Side-chain replacements in a minibinder against a Ligilactobacillus salivarius methyltransferase

The target was the methylated-DNA--[protein]-cysteine S-methyltransferase of Ligilactobacillus salivarius, or possibly one domain of it. The site was a largely hydrophobic surface of helices and loops, bordered by charged residues.

Target sequence: MKKKNIGNVVLEKTVQWLDDYFKGNKPLIKDLPIKFKGTEFQLKVWNELLKIPYGSTISYKELGKIIFGEKNISSQAIGRAVSKNKLLVIVPCHRVIGSKGDLVGYAGGIDRKKYLLDHEK

Starting minibinder, 79 residues: SEEEEKKAIDEMIMEMKVETLSNLARMLKEEVDDEGRRSLARLFEKIIRKLVNMMRKPGFKQARRLKRKLEKALREVEQ

The predicted pose of the binder on its target:
Amino acid sequence: MKKKNIGNVVLEKTVQWLDDYFKGNKPLIKDLPIKFKGTEFQLKVWNELLKIPYGSTISYKELGKIIFGEKNISSQAIGRAVSKNKLLVIVPCHRVIGSKGDLVGYAGGIDRKKYLLDHEK
Amino acid sequence: SEEEEKKAIDEMIMEMKVETLSNLARMLKEEVDDEGRRSLARLFEKIIRKLVNMMRKPGFKQARRLKRKLEKALREVEQ
């Protein structure tokens, strides 16, 4: 009789997903059934991050517009939620950039963000 | 030098992997049973062995800290 534990499955798949990603493959995020914990605002931001395609970028302003429409949500509030992502690489907060294409704010520094973006080119 | 840049990149990649896996393990703490904890330990041991090998070489300054981070996350899941 096989026991299946959702936490174990997610962990095993995530190790393989990261190995595939850094090898230059484009592993699919749908294979990682991750449930986030956070505020409603954070959850909306993080789930939208997951939709940004490999090799693509979006501005903080555009991200806010997609999530909240015409509501006046500051890019600063979006940026703060993006910065609270704890699952680097698999939740692609590195794909969010400034409106002028500038690399602002990333957990662990700009060098990581630049590397990940170059890796996806 | 080119070799030093490659080592820095390798360590940065490992650091991102370790941070992400450590945080994920903590998030899944209550969704893992005893069999799962053993499986998690085996998964982390592969990464820990790579970190131990890196510790033996000059230029990998964060490997010991990263190893301890993974071990701490595993202990927290066991609690």
């Amino acid at each position: 009789m096989k026991k299946k534990n959702i936490g174990n499955v997610v962990l095993e798949k995530t190790v393989q997903w990261l190995d595939d990603y850094f090898k230059g493959n484009k592993p699919l995020i749908k294979d990682l059934p991750i449930k986030f914990k956070g505020t409603e605002f954070q959850l909306k931001v993080w789930n939208e991050l997951l939709k940004i395609p490999y090799g693509s970028t979006i501005s903080y302003k555009e991200l806010g517009k997609i999530i909240f429409g015409e509501k006046n949500i500051s890019s600063q509030a979006i940026g703060r939620a993006v910065s609270k992502n704890k699952l680097l690489v698999i939740v692609p907060c590195h794909r969010v950039i400034g409106s002028k294409g500038d690399l602002v704010g990333y957990a662990g520094g700009i060098d990581r963000k630049k590397y990940l973006l170059d890796h996806e080119k | 030098s080119e070799e030093e840049e490659k080592k820095a990149i390798d360590e940065m990649i490992m650091e991102m992997k370790v941070e992400t896996l450590s945080n994920l393990a903590r998030m899944l703490k209550e969704e893992v049973d005893d069999e799962g904890r053993r499986s998690l330990a085996r998964l982390f041991e592969k990464i820990i062995r790579k970190l131990v090998n890196m510790m033996r070489k000059p230029g990998f300054k964060q490997a010991r800290r990263l190893k301890r981070k993974l071990e701490k996350a595993l202990r927290e899941v066991e609690q």

At the start, binder helix 1 supplied most of the interface. Its nonpolar side chains ran from target Y115, past F22 and L18, to L11 and V10, while its charged ones paired with target R112 and D19. All structures and outcomes here were computed, not measured in an experiment. Each round made one replacement in the baseline, meaning the best design up to that point.

1. Binding-wise, the K17D variant was predicted to be severely impaired. Binder K17 had formed a salt bridge with target D19 and rested against target F22. The variant could not be placed on the target with confidence, so its contacts were unknown. A plausible cause was that aspartate turned an attraction to D19 into a repulsion. The starting design remained the baseline.

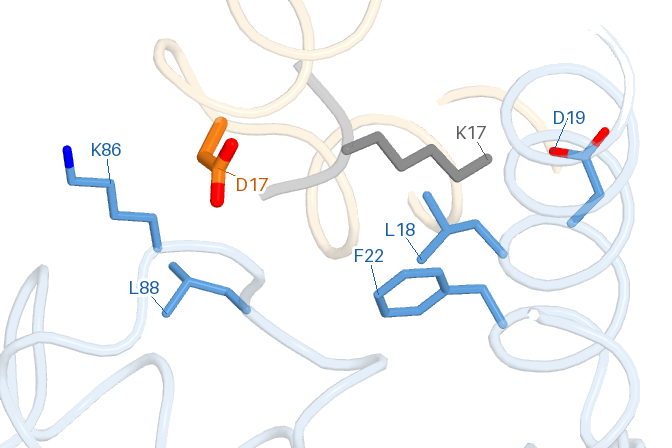
K17D, with the variant laid onto the earlier design's pose, showing the old side chain in gray, the new one in orange and target L18, D19, F22, K86 and L88 in blue. In every panel, a dashed line is a polar contact in that particular model; the text counts only contacts that most of the models share.

2. For binding to the target, I13V was modelled as neutral. Both isoleucine and valine at this helix 1 position lay against the rings of target F22 and Y115. The smaller branched side chain apparently reached far enough to do the same job. The baseline kept I13.

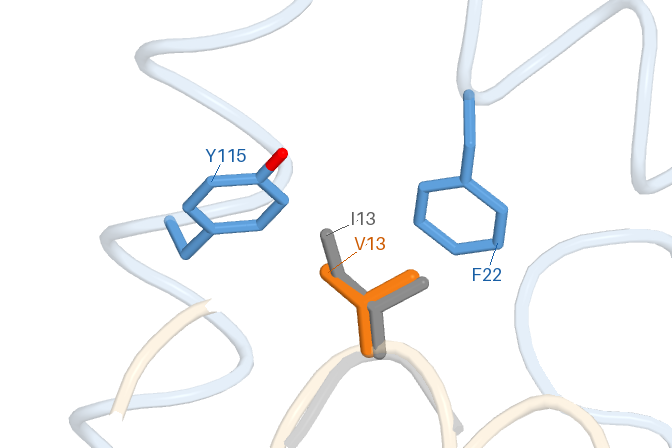
Binder I13V beside target F22 and Y115.

3. The complex formed with the binder bearing N23H was predicted to be about as tight as the baseline's. N23, on helix 1, had touched target K86 and hydrogen-bonded to its backbone. Histidine lost that bond but contacted both K86 and target L87, so added packing may have offset the loss. The replacement was not kept.

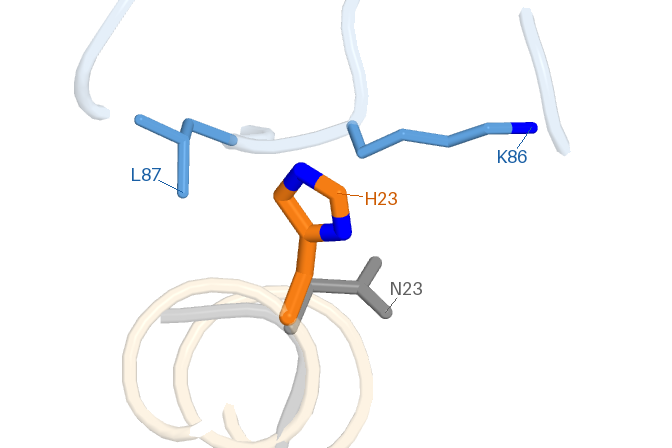
Binder N23H beside target K86 and L87.

4. Per the model, M16F probably did not alter affinity for the target. M16 projected from helix 1 among target F22, V89, R112 and L116, and phenylalanine added target L88 and Y106 to these partners. Binder T20 also gained target L18, but binder M12 lost target D111 and binder K17 lost target F22. The ring seemed to redistribute packing without a net benefit, and M16 stayed.

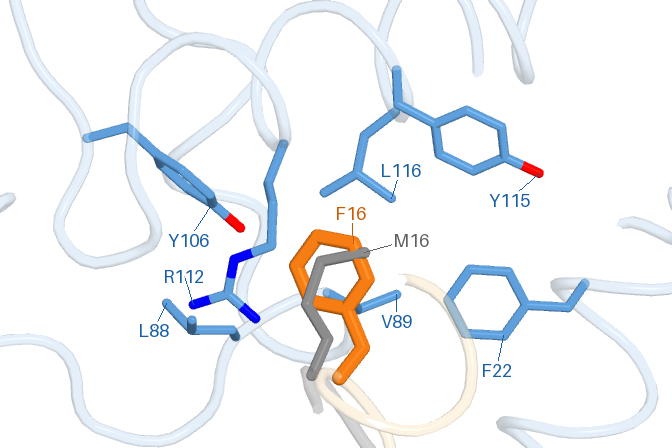
Binder M16F among target F22, L88, V89, Y106, R112 and L116.

5. For the M16L variant, binding was expected to be on par with the baseline's. Leucine retained methionine's partners and added target L88. Together with round 4, this suggested that the pocket accepted sizeable hydrophobic side chains of several shapes. The baseline was unchanged.

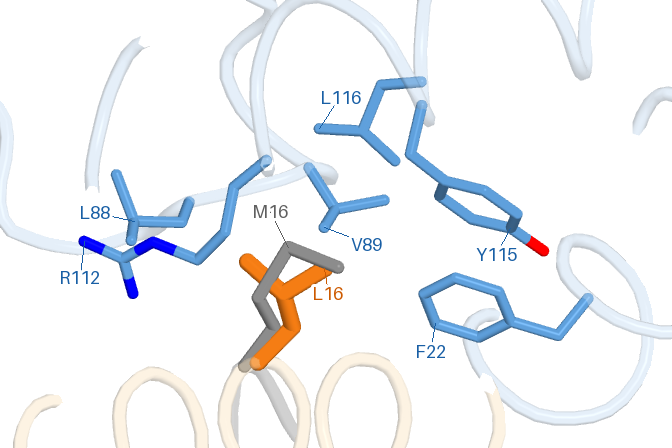
Binder M16L among target F22, L88, V89, R112 and L116.

6. The I9V variant's predicted binding paralleled the baseline's. Early in helix 1, valine leaned on target Y115 as isoleucine had, so the extra carbon of isoleucine appeared dispensable. The replacement was not carried forward.

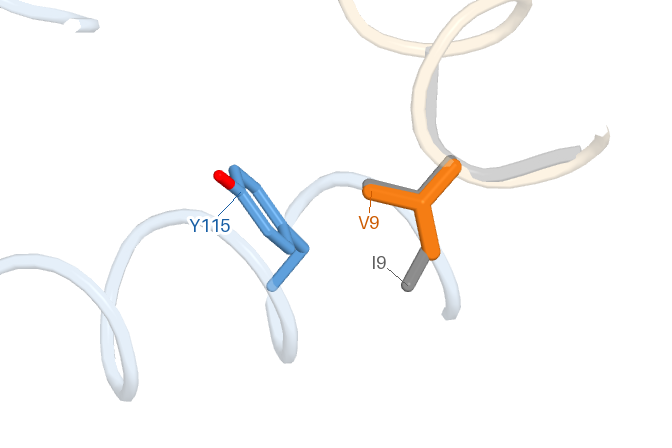
Binder I9V beside target Y115.

7. In terms of binding, the T20W variant was computed to be impaired. T20, on helix 1, had contacted target L87 and I90 and hydrogen-bonded to the backbone of target L88. Tryptophan showed the same interactions and also reached target T14 and L18. However, binder M16 lost target V89, and binder L21 lost target V15 and L18. The bulky indole may have made room for itself at its neighbours' expense. T20 was retained.

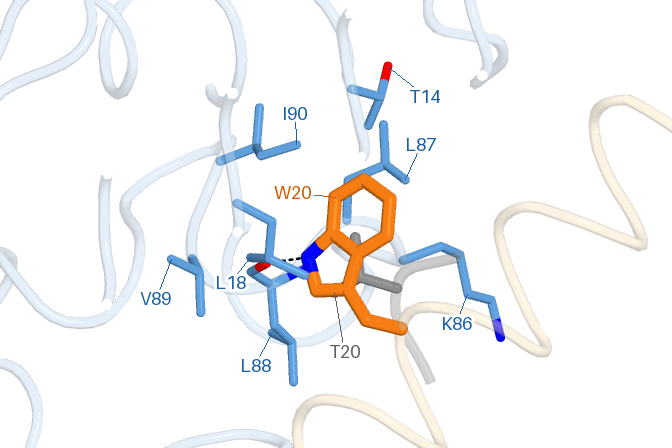
Binder T20W with target T14, L18, L87, L88, V89 and I90.

8. For binding to the target, L40I was predicted to be beneficial. This helix 2 position touched target L11 both before and after the replacement. The differences lay elsewhere: binder S39 gained target N8 and binder L43 gained target L11, while binder L24 lost target L87. Branching closer to the backbone may have let helix 2 settle more favorably against the target. The L40I variant became the baseline.

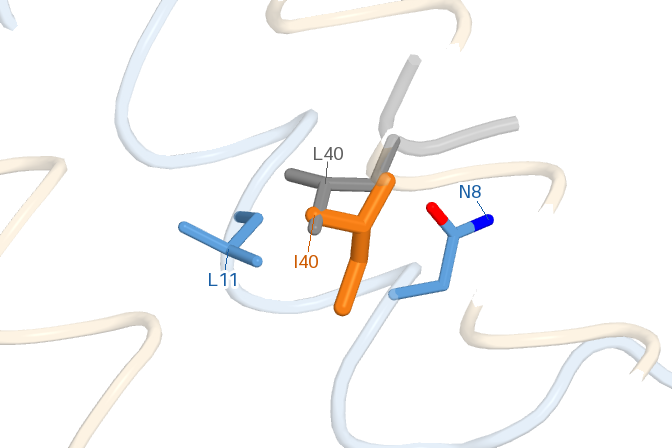
Binder L40I beside target N8 and L11.

9. The modelled complex with the binder bearing I13F was likely looser than with the baseline. Phenylalanine stayed on target F22 but exchanged target Y115 for H119, and binder M16 and K17 both lost F22. Binder L24 regained target L87 and binder S39 hydrogen-bonded to target E12, evidently without making up the difference. Since valine had been tolerated here, the ring was probably too large to share F22 with its neighbours. I13 stayed.

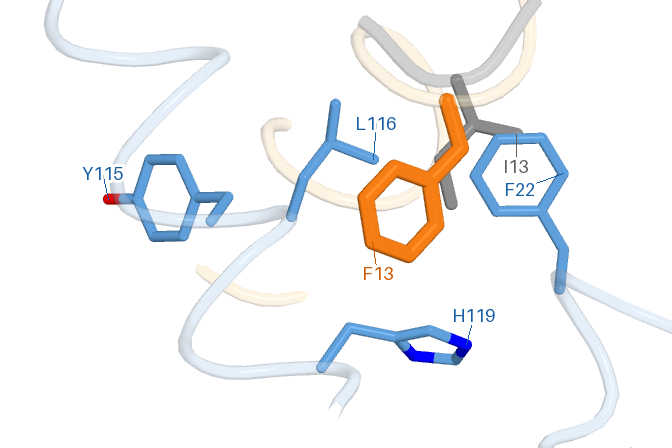
Binder I13F with target F22, Y115, L116 and H119.

10. According to the model, T20I probably left affinity unaltered. Isoleucine gave up the hydrogen bond to target L88 and packed against target L18, L88 and V89 in place of L87 and I90. Binder M16 lost V89, and binder K17 and L21 lost L18. Nonpolar contact seemed able to stand in for the hydrogen bond, but offered no advantage. The baseline kept threonine.

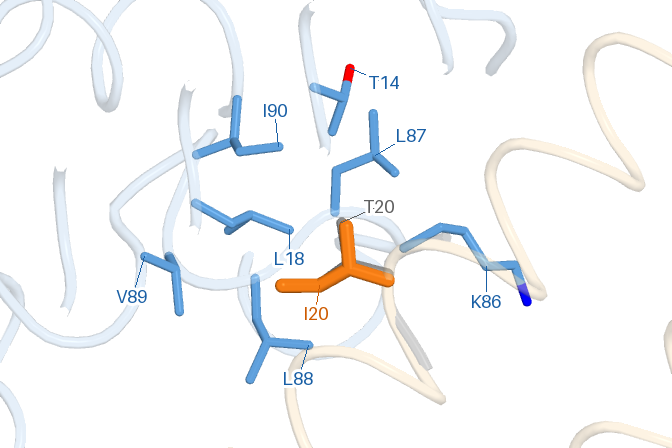
Binder T20I with target L18, L87, L88, V89 and I90.

11. For the K17Q variant, binding was expected to be weaker than the baseline's. In this baseline, K17 lay along target L18 and F22 and paired with target D19, whereas glutamine kept only F22. Binder L21 also lost target T14 and binder S39 lost target N8, although binder L24 regained target L87. With both the neutral and the acidic replacement faring worse, the positive charge facing D19 was probably important. K17 was retained.

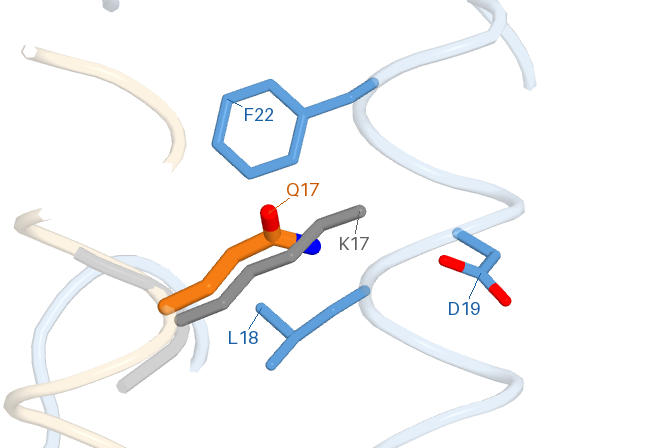
Binder K17Q beside target L18, D19 and F22.

12. The M27F variant's computed binding roughly matched the baseline's. Late in helix 1, M27 had rested on target F36 and L87. Phenylalanine kept L87, traded F36 for target K86 and made a backbone hydrogen bond with target K37, while binder L24 regained L87. These exchanges along the target's loops appeared to cancel out, and the replacement was set aside.

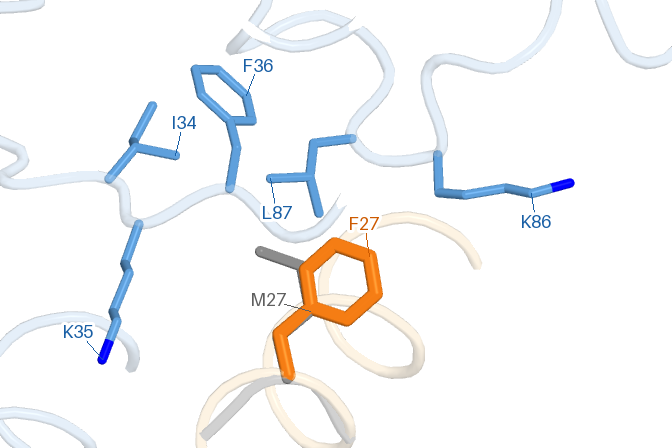
Binder M27F with target I34, K35, F36, K86 and L87.

13. Binding-wise, the G36K variant was predicted to be impaired. G36, on helix 2, had only grazed target N5 and N8, and lysine made fuller contact with both. Binder S39 lost N8, while binder L24 regained target L87. A long side chain may have hindered the close approach of helix 2, though the contacts alone did not settle the cause. The baseline kept glycine.

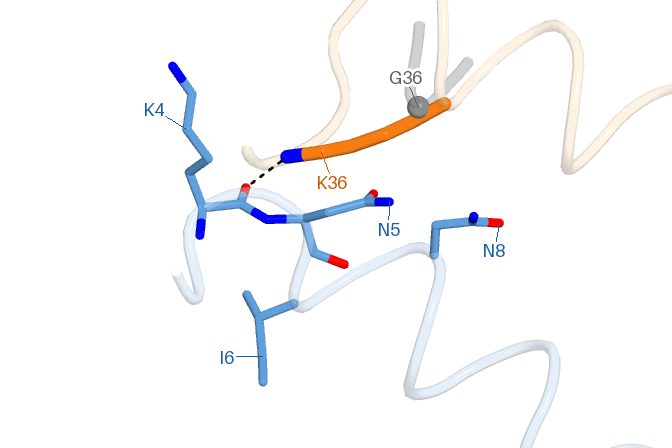
Binder G36K beside target K4, N5, I6 and N8.

14. For binding to the target, E19Q was computed to be neutral. Glutamine at this helix 1 position kept the contact with target L88 but lost the salt bridge to target R112. Binder M12 lost target D111, and binder L24 regained target L87. Binder E15 had also paired with R112 from the start, which may have made the charge on E19 expendable. The replacement was not adopted.

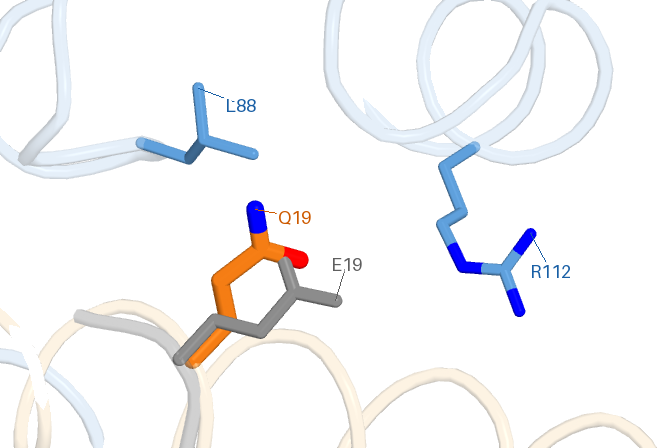
Binder E19Q beside target L88 and R112.

15. The predicted complex with the binder bearing T20V was likely no tighter or looser than the baseline's. Valine, close to threonine in shape but without its hydroxyl, touched target L18, L87 and L88 and lost both the hydrogen bond and target I90. Binder L21 lost target L18, and binder L43 lost target E12. Across the replacements at position 20, modest size seemed to matter more than hydrogen bonding. T20 stayed.

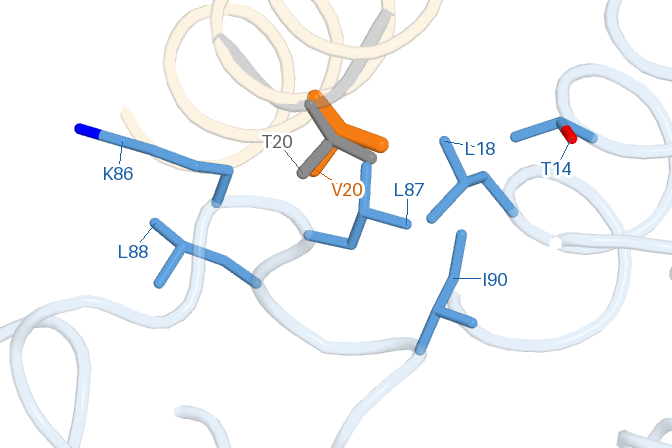
Binder T20V with target T14, L18, L87, L88 and I90.

16. Per the model, M54R probably boosted affinity for the target. M54, on helix 2, had made no lasting contact with the target, whereas arginine formed a salt bridge with target D19. Earlier in that helix, binder I40 moved from target L11 to G7 and gained a backbone hydrogen bond with target N8. Binder L43 gained packing against N8 as binder S39 lost it. The new charge pair was the likeliest explanation, perhaps helped by this rearrangement. The replacement joined L40I in the baseline.

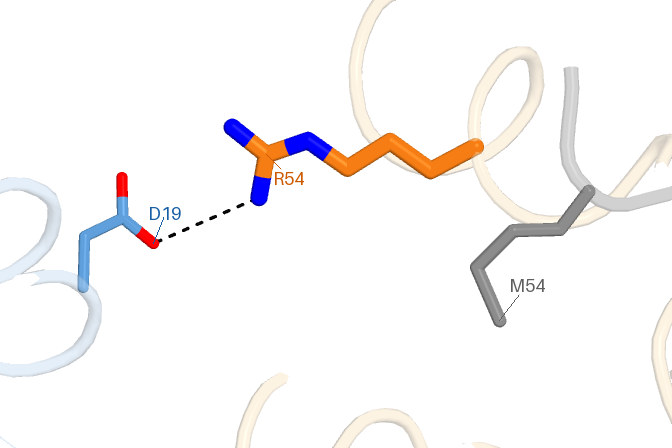
M54R beside target D19, with the old binder laid onto the new pose.

The best design overall was L40I/M54R. It was predicted to bind better than the starting design, and its interface was modelled with confidence.

Final sequence: SEEEEKKAIDEMIMEMKVETLSNLARMLKEEVDDEGRRSIARLFEKIIRKLVNRMRKPGFKQARRLKRKLEKALREVEQ

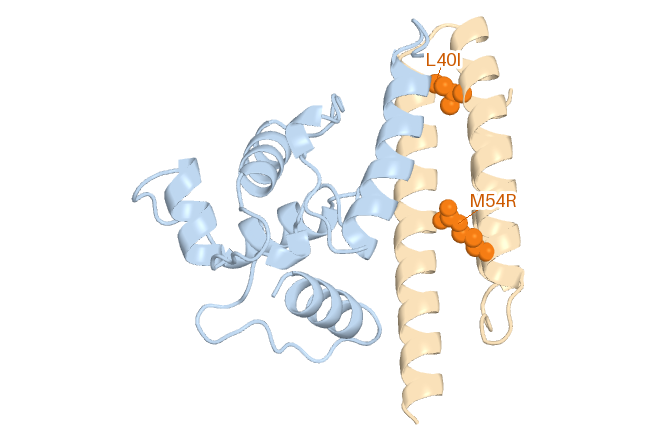
The whole final complex, with the target in pale blue, the binder in pale orange and the side chains that differ from the start as orange spheres.

The predictions favored a binder with a continuous hydrophobic face on helix 1. Binder I9, M12, I13 and M16 covered the region around target F22 and Y115, while binder L21, L24, M27 and L28 covered the target helix bearing L11 and the adjacent loops. Valine sufficed at binder positions 9 and 13, position 16 accepted leucine or phenylalanine, and position 27 accepted phenylalanine. Position 20 suited a compact branched residue, polar or not, and position 23 took asparagine or histidine.

Among the charges, the predictions favored positive side chains facing target D19, supplied by binder K17 and R54. Binder E15 and E19 paired with target R112, although the charge on E19 could be spared. On helix 2, isoleucine was preferred to leucine at position 40 and glycine to lysine at position 36, with binder S39, L43 and I47 extending the interface over target N8, L11, E12 and V15. The changes to avoid were removing or reversing the charge at binder position 17, placing a large aromatic at 13 or 20, and putting lysine at 36. A larger side chain's extra contacts brought no predicted gain on helix 1, where they often came at the cost of a neighbour's packing.